Designing a minibinder against a Ramlibacter DUF3085 domain-containing protein

Target, the DUF3085 domain-containing protein from Ramlibacter: MPTQTMDEVRNPAPRKQPYTLYAANGRVYARNAAGPVIDLGALRREQGAYCYLLDGNKLSGGGFSTEKEALREIAARLHFLWLDGQFTALPDVRQTAGVDFSSATHLDIELDELGPNERIEDARV

Starting binder: QSVIERIIENWVFMFRKKGARSFEEGKEVVKIAMKYSPFRKRLSEKKIKKLIRIALEELRAEQ

The predicted pose of the binder on its target:
């Protein structure tokens, strides 16, 4: 059984965060609720199937028939804290990527800030 | 993997990407990150400073 901490009763910020994933021009992008778009890595068709490799965590996969299917697997494997950090470390490429995001293959997703049994261990100061 | 460990990994990535190596450089990266993050109010300033030092130590160990 997981043990809950004394800080569990604090009323934290909302637990789900929305993002949009995009596939375009051999790349995977993410947009957060504030509007920035960042470049997460490669998504290319190789030998008749789509394969991805994310730059920041080397998460990879392949054998997808469509870009959308690849985005679905990426979405299932993304963690909120990792992706939130990517938005703080990488430039906003909305204007520089050379992609028309309004027409790109996309997937709207929500990520839980914490897993079902996860708690913030930090005490308030 | 704990939430704190995920934060450390994330900040190691941010420091590596931004070229931050000193404590003051790490503070600046985290200050910017926390300004726009919905996670901003989950950590005390004392804990943030501690985590910066841990992340910088882990980044050095990669060298």
């Amino acid at each position: 059984m997981p043990t809950q901490t004394m800080d569990e009763v604090r009323n934290p910020a909302p637990r789900k965060q929305p993002y949009t994933l995009y596939a375009a021009n051999g790349r995977v992008y993410a947009r957060n609720a504030a509007g920035p778009v960042i470049d997460l890595g490669a998504l290319r068709r190789e030998q008749g199937a789509y394969c991805y490799l994310l730059d920041g965590n080397k998460l990879s996969g392949g054998g997808f028939s469509t870009e959308k299917e690849a985005l679905r697997e990426i979405a299932a494997r993304l963690h909120f804290l990792w992706l939130d950090g990517q938005f703080t470390a990488l430039p906003d490429v909305r204007q520089t990527a050379g992609v028309d995001f309004s027409s790109a293959t996309h997937l709207d997703i929500e990520l839980d800030e914490l897993g079902p049994n996860e708690r913030i261990e930090d005490a308030r100061v | 993997q704990s939430v704190i460990e995920r934060i450390i990994e994330n900040w190691v990535f941010m420091f590596r990407k931004k070229g931050a190596r000193s404590f003051e450089e790490g503070k600046e990266v985290v200050k910017i990150a926390m300004k726009y993050s919905p996670f901003r109010k989950r950590l005390s300033e004392k804990k943030i400073k501690k985590l910066i030092r841990i992340a910088l130590e882990e980044l050095r160990a990669e060298q």

All structures and outcomes below are computed predictions, untested by experiment.

Trial 1. Which is predicted to bind more tightly, the starting binder or its V3->L, I7->L, K17->E variant?

Result: The starting binder, which remains the parent sequence. Neither is placed reliably on the target, so contacts cannot explain the difference.

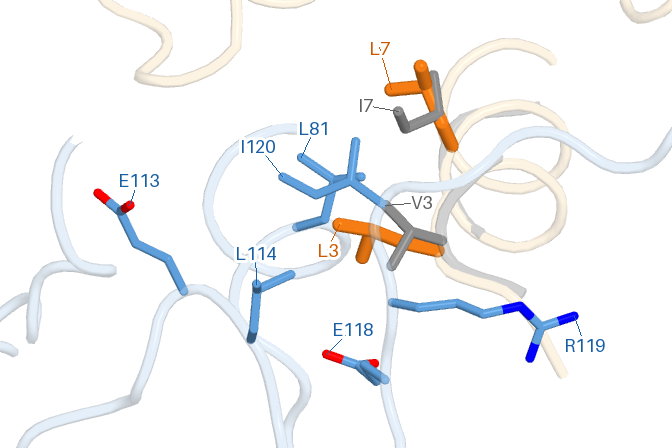
V3->L and I7->L near target L81, L114 and I120, with old side chains gray, new ones orange and target residues blue. Dashes in these pictures mark polar contacts in a single prediction; the description keeps to bonds found in a majority of the models.

Trial 2. Can F13->H, R42->N and S44->E be regarded as beneficial?

Result: No, they are predicted to be detrimental. These changes to helix 1 and a loop leave the binding mode unresolved.

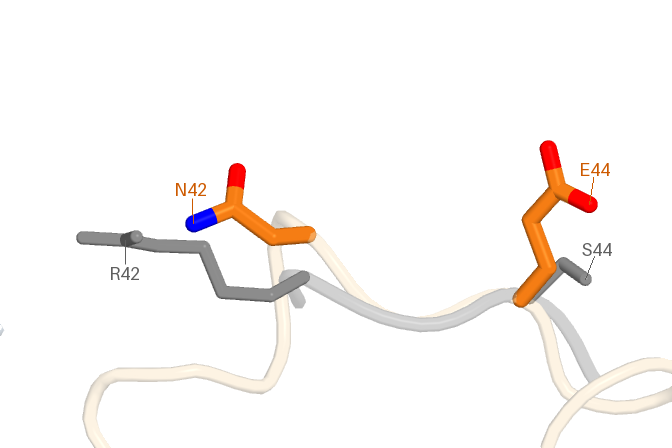
R42->N and S44->E, with the old binder overlaid on the new pose and no target residue near enough to draw.

Trial 3. If we introduce A33->V in helix 2 and K47->Y in helix 3, does binding go down?

Result: Yes, predicted binding drops. Again there are no dependable contacts to interpret.

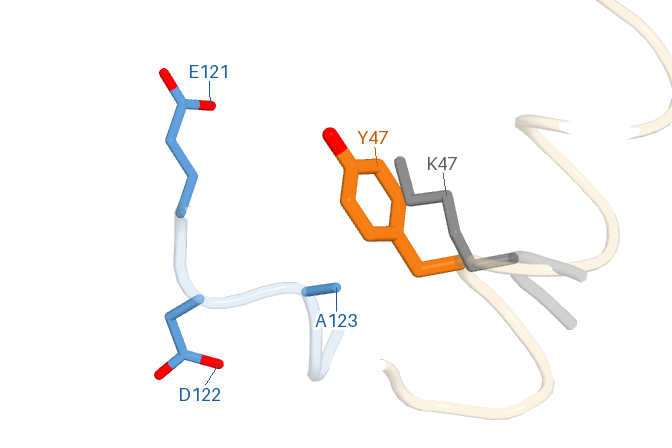
K47->Y near target E121, D122 and A123.

Trial 4. Should the F13->I, K18->F, L43->K variant bind worse than the parent sequence?

Result: Yes, it is expected to bind worse. Redistributing hydrophobic side chains across helix 1 and the loop still yields no clear placement.

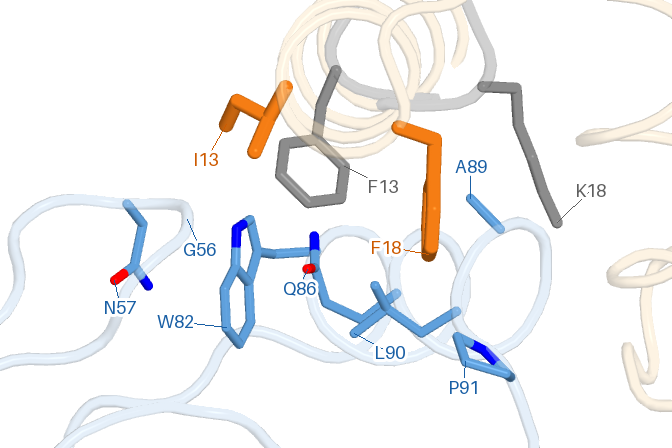
F13->I and K18->F near target W82, Q86, A89 and L90.

Trial 5. Does the K17->V, A33->H, F39->L, R42->F variant retain, exceed or fall short of the parent sequence's binding?

Result: It is predicted to exceed it, and becomes the parent sequence. A defined interface appears. Binder V17 touches target A89, while H33 rests against target D84 and T88, hydrogen bonding to the latter. In the binder's loop, L39 meets target L81, and F42 lies against target P12, P14, E113, L114 and I120. Covering nonpolar surface plausibly helps, but no single mutation can be credited.

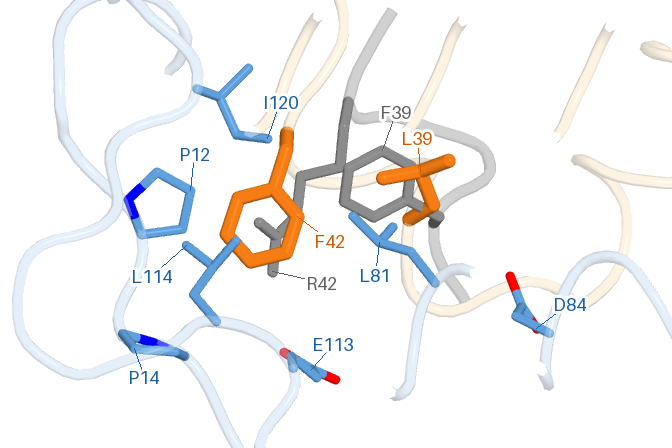
R42->F and F39->L near target P12, P14, L81, L114 and I120.

Trial 6. Which should bind more tightly, the parent sequence or its K18->Q, L39->Y, I54->T variant?

Result: The parent sequence, by prediction. The variant has no reliable placement. Binder K18 and L39 touch target A89 and L81 respectively in the parent, and tyrosine's hydroxyl may suit the nonpolar site poorly. Binder I54 makes no consistent target contact, though threonine could destabilize helix 3.

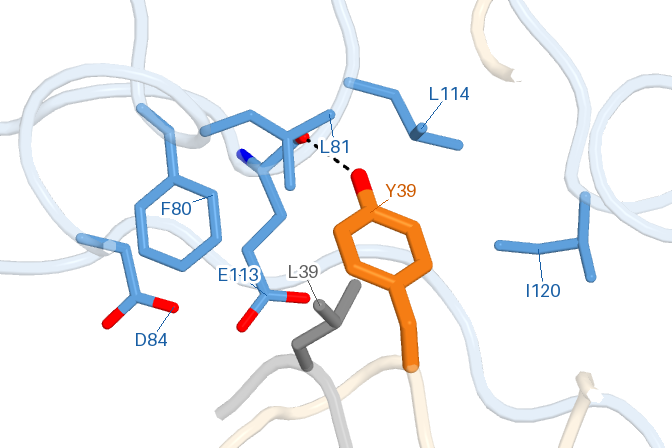
L39->Y near target F80, L81, L114 and I120.

Trial 7. Are H33->Y and P38->F beneficial for engaging the target?

Result: No, they are computed to be harmful, and the pose becomes uncertain. They remove the histidine bonded to target T88 and the proline resting on target Q17 and F80. Larger rings may not fit this arrangement.

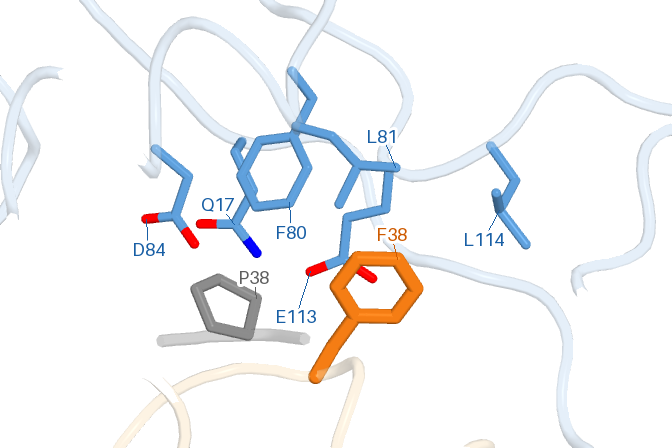
P38->F near target Q17, F80 and L81.

Trial 8. If we make M14->I, H33->A, P38->G and F42->R, does binding fall?

Result: Yes, modelled binding falls, leaving no clear pose. All four parent residues touch the target, including binder M14 against target G85 and T88. Glycine may loosen the loop, but the blame cannot be divided.

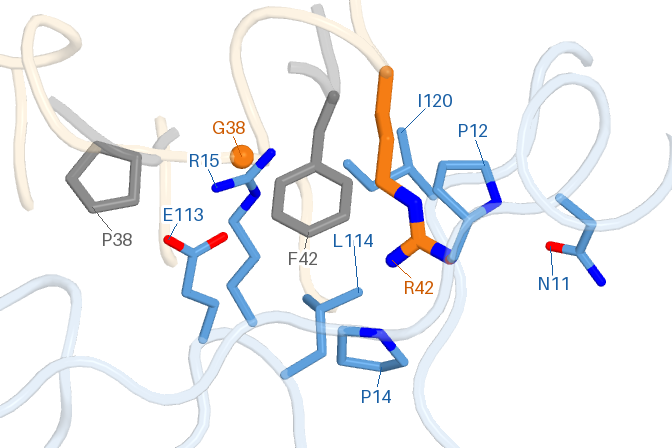
F42->R and P38->G near target P12, R15, E113 and I120.

Trial 9. Should M14->H with K41->L bind worse than the parent sequence?

Result: Yes, far worse in the prediction, with no settled pose. Binder M14 offers flexible nonpolar contact with target G85 and T88, while binder K41 forms a salt bridge to target E113 despite nearby target R15. Losing either could matter.

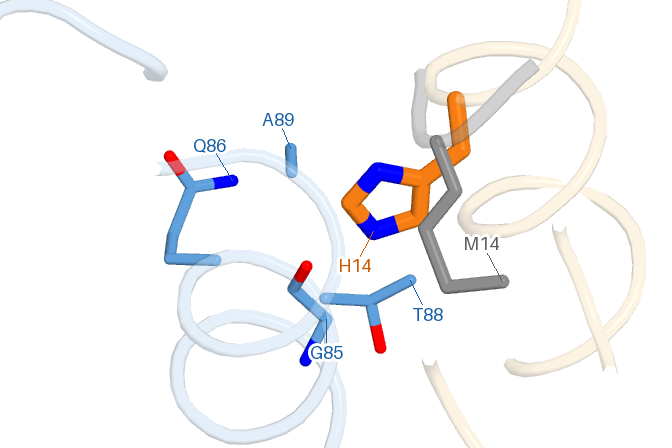
M14->H near target G85, T88 and A89.

Trial 10. Does N10->E with K41->L match, exceed or fall short of the parent sequence?

Result: Its predicted binding falls short, and its placement is uncertain. The lysine paired with target E113 is again removed, along with binder N10, which hydrogen bonds to the backbone of target L81. Glutamate cannot replace asparagine as a hydrogen bond donor, which may contribute.

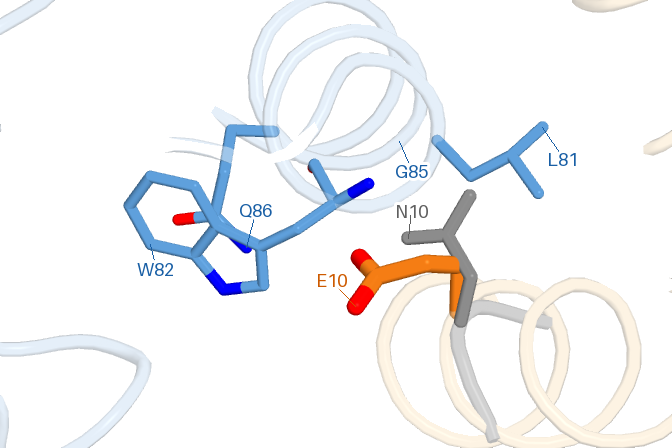
N10->E near target L81, W82 and G85.

Trial 11. With S37->H and K46->M, does the binder become less sticky toward the target?

Result: Yes, it is predicted to be less sticky, with no dependable pose. Binder S37 hydrogen bonds to target D84, whereas binder K46 has no steady partner, so losing the small serine seems the likelier cause.

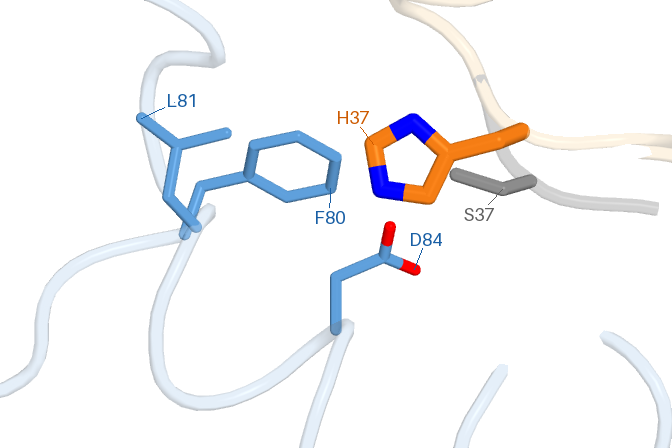
S37->H near target F80, L81 and D84, with the variant overlaid on the parent's pose.

Trial 12. Which binds more tightly, the parent sequence or its V17->K, K18->R, L39->F variant?

Result: The variant is predicted to, and is carried forward. Binder position 17 keeps touching target A89, while position 18 trades that contact for a hydrogen bond to the backbone of target T88. The restored binder F39 reaches beyond target L81 to F80, E113, L114 and I120, suggesting that phenylalanine fills this largely hydrophobic patch better than leucine.

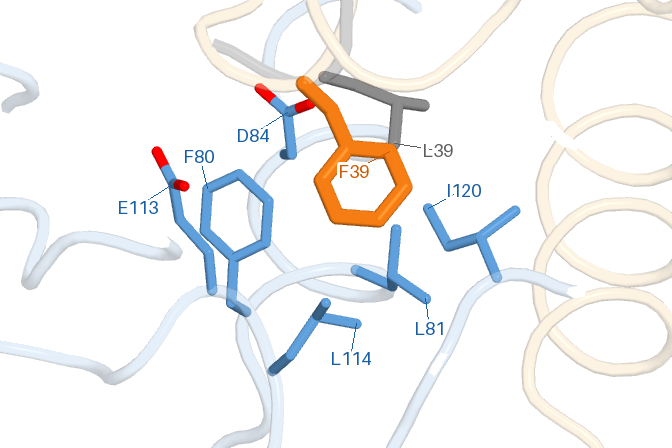
L39->F near target F80, L81, L114 and I120.

Trial 13. Can K17->M and F42->R be regarded as beneficial?

Result: Yes, they improve predicted binding and enter the parent sequence. Binder M17 keeps the contact with target A89. Binder R42 gives up target P12, P14 and L114, retains I120, and takes over the salt bridge to target E113 from binder K41. That pairing may offset repulsion from target R15. Elsewhere, binder K50 gains target V125 and binder V3 loses target I120.

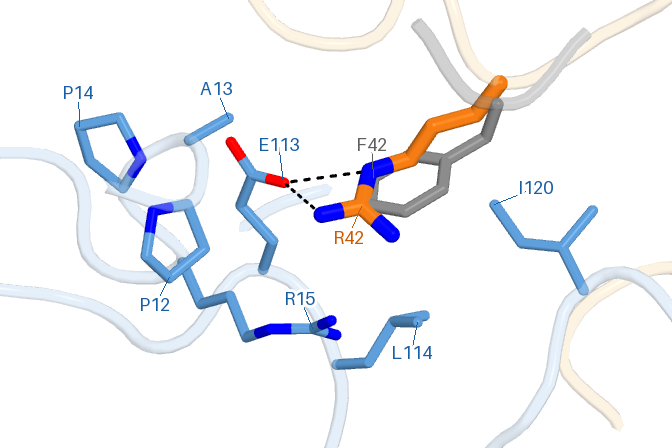
F42->R near target R15, E113 and I120.

Trial 14. If we introduce R42->E and K47->Y, does binding go down?

Result: Yes, computed binding drops sharply. Binder E42 still touches target I120 but loses the salt bridge, and probably repels target E113. Binder Y47 meets target A123, where lysine only grazes target I120 and V125. The loop also loses binder S37's bond to target D84 and P38's contact with target Q17.

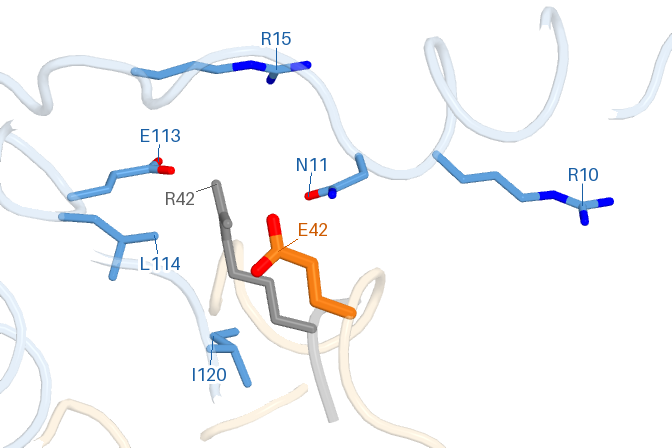
R42->E near target R15, E113 and I120.

Trial 15. Should M17->F with R42->Y bind worse than the parent sequence?

Result: Yes, it is expected to. Binder F17 adds target L90 to its A89 contact. Binder Y42 lies against target L114 and I120 and hydrogen bonds to target E113, whose salt bridge returns to binder K41. These contacts look favorable and do not explain the loss.

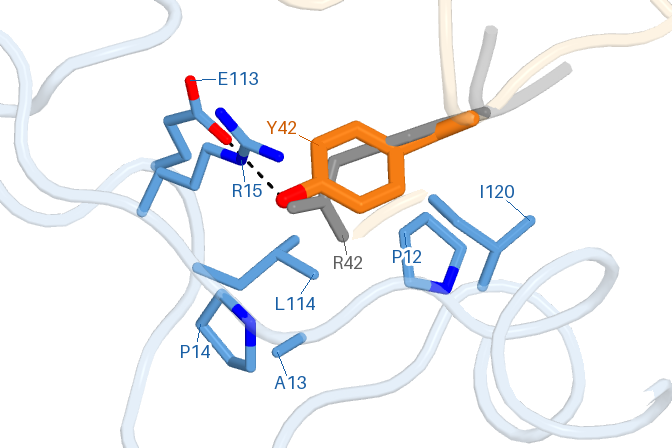
R42->Y near target E113, L114 and I120.

Trial 16. Does the V3->S, F13->L, K47->R, L51->S variant retain, exceed or fall short of the parent sequence's binding?

Result: It is predicted to fall far short, with no clear pose. In the parent, binder V3 touches target L114 and E118, F13 touches target Q86 and A89, and L51 touches target V125, while K47 is marginal. The serines probably sacrifice nonpolar packing and may weaken the helices.

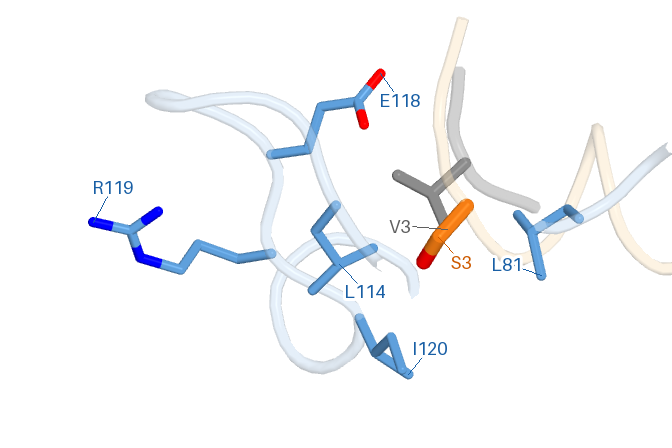
V3->S near target L81, L114 and E118, with the variant overlaid on the parent's pose.

Trial 17. With R18->K, H33->S, S37->Q and P38->F, does the binder become less sticky?

Result: Yes, much less sticky in the prediction, and the pose shifts. Binder positions 18 and 33 lose their hydrogen bonds to target T88, and S33 replaces S37 as the partner of target D84. Binder F38 occupies target L81, E113, L114 and I120 while binder F39 loses target F80 and I120, suggesting that the rings compete for one patch.

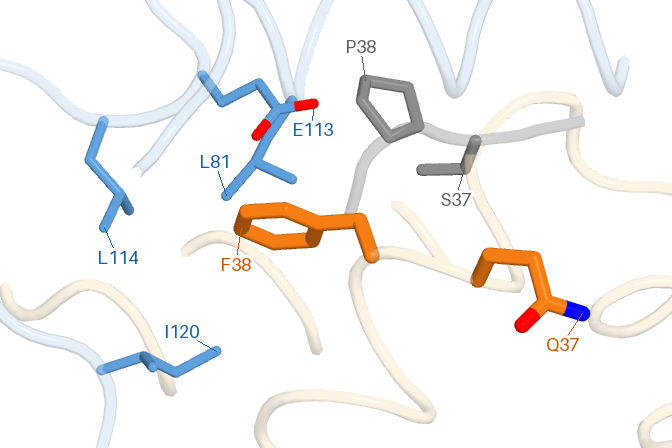
P38->F and S37->Q near target L81, L114 and I120, with the old binder overlaid on the new pose.

Trial 18. Which binds more tightly, the parent sequence or its R6->W, H33->A variant?

Result: The variant, by a large predicted margin, and it is kept. Binder R6 touches target L81 and pairs with target E118, whereas W6 lies against target H79, L81 and W82. Binder A33 still touches target T88 but loses the hydrogen bond and the D84 contact. Helix 1 contacts adjust, with binder V3 replacing I7 against target L81. Tryptophan's broad ring plausibly drives the gain, though it is not tested alone.

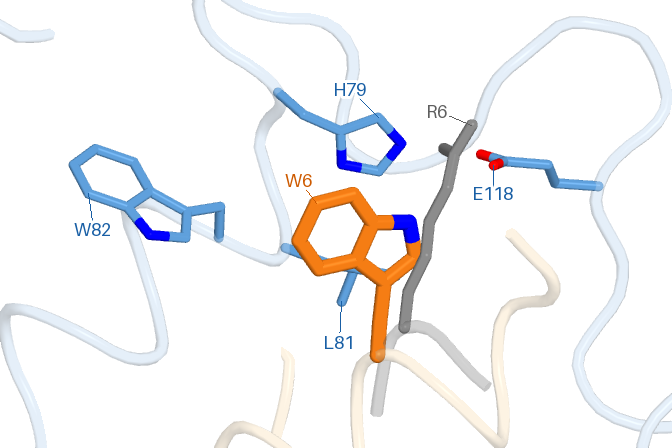
R6->W near target H79, L81, W82 and E118.

The best design overall, predicted to bind far better than the start, carries the net mutations R6->W, K17->M and K18->R: QSVIEWIIENWVFMFRMRGARSFEEGKEVVKIAMKYSPFRKRLSEKKIKKLIRIALEELRAEQ

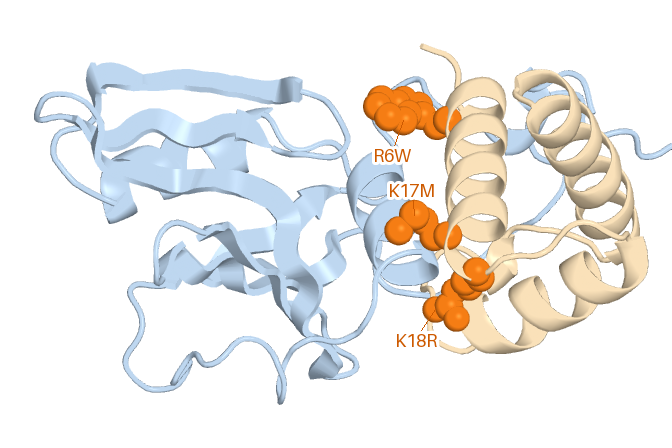
The final complex, with the target pale blue, the binder pale orange and side chains that differ from the start as orange spheres.

The predictions favor a binder whose first helix covers the target from H79 to L90 with mostly nonpolar side chains: valine at 3, tryptophan at 6, phenylalanine at 13 and methionine at 14 and 17. Binder N10 and R18 add hydrogen bonds to the target backbone, and alanine suffices at 33 alongside W6. In the binder's loop, they favor a small serine at 37 for target D84, proline at 38, phenylalanine at 39 for target F80, L81 and I120, and a positive charge, here R42, facing target E113.

They disfavor variants with bulky residues at binder positions 37 and 38, acids at 10 or 42, or serines at 3 and 51. Every trial combines mutations, so these preferences are inferences and depend on context: H33->A and F42->R each appear in both a losing and a winning variant.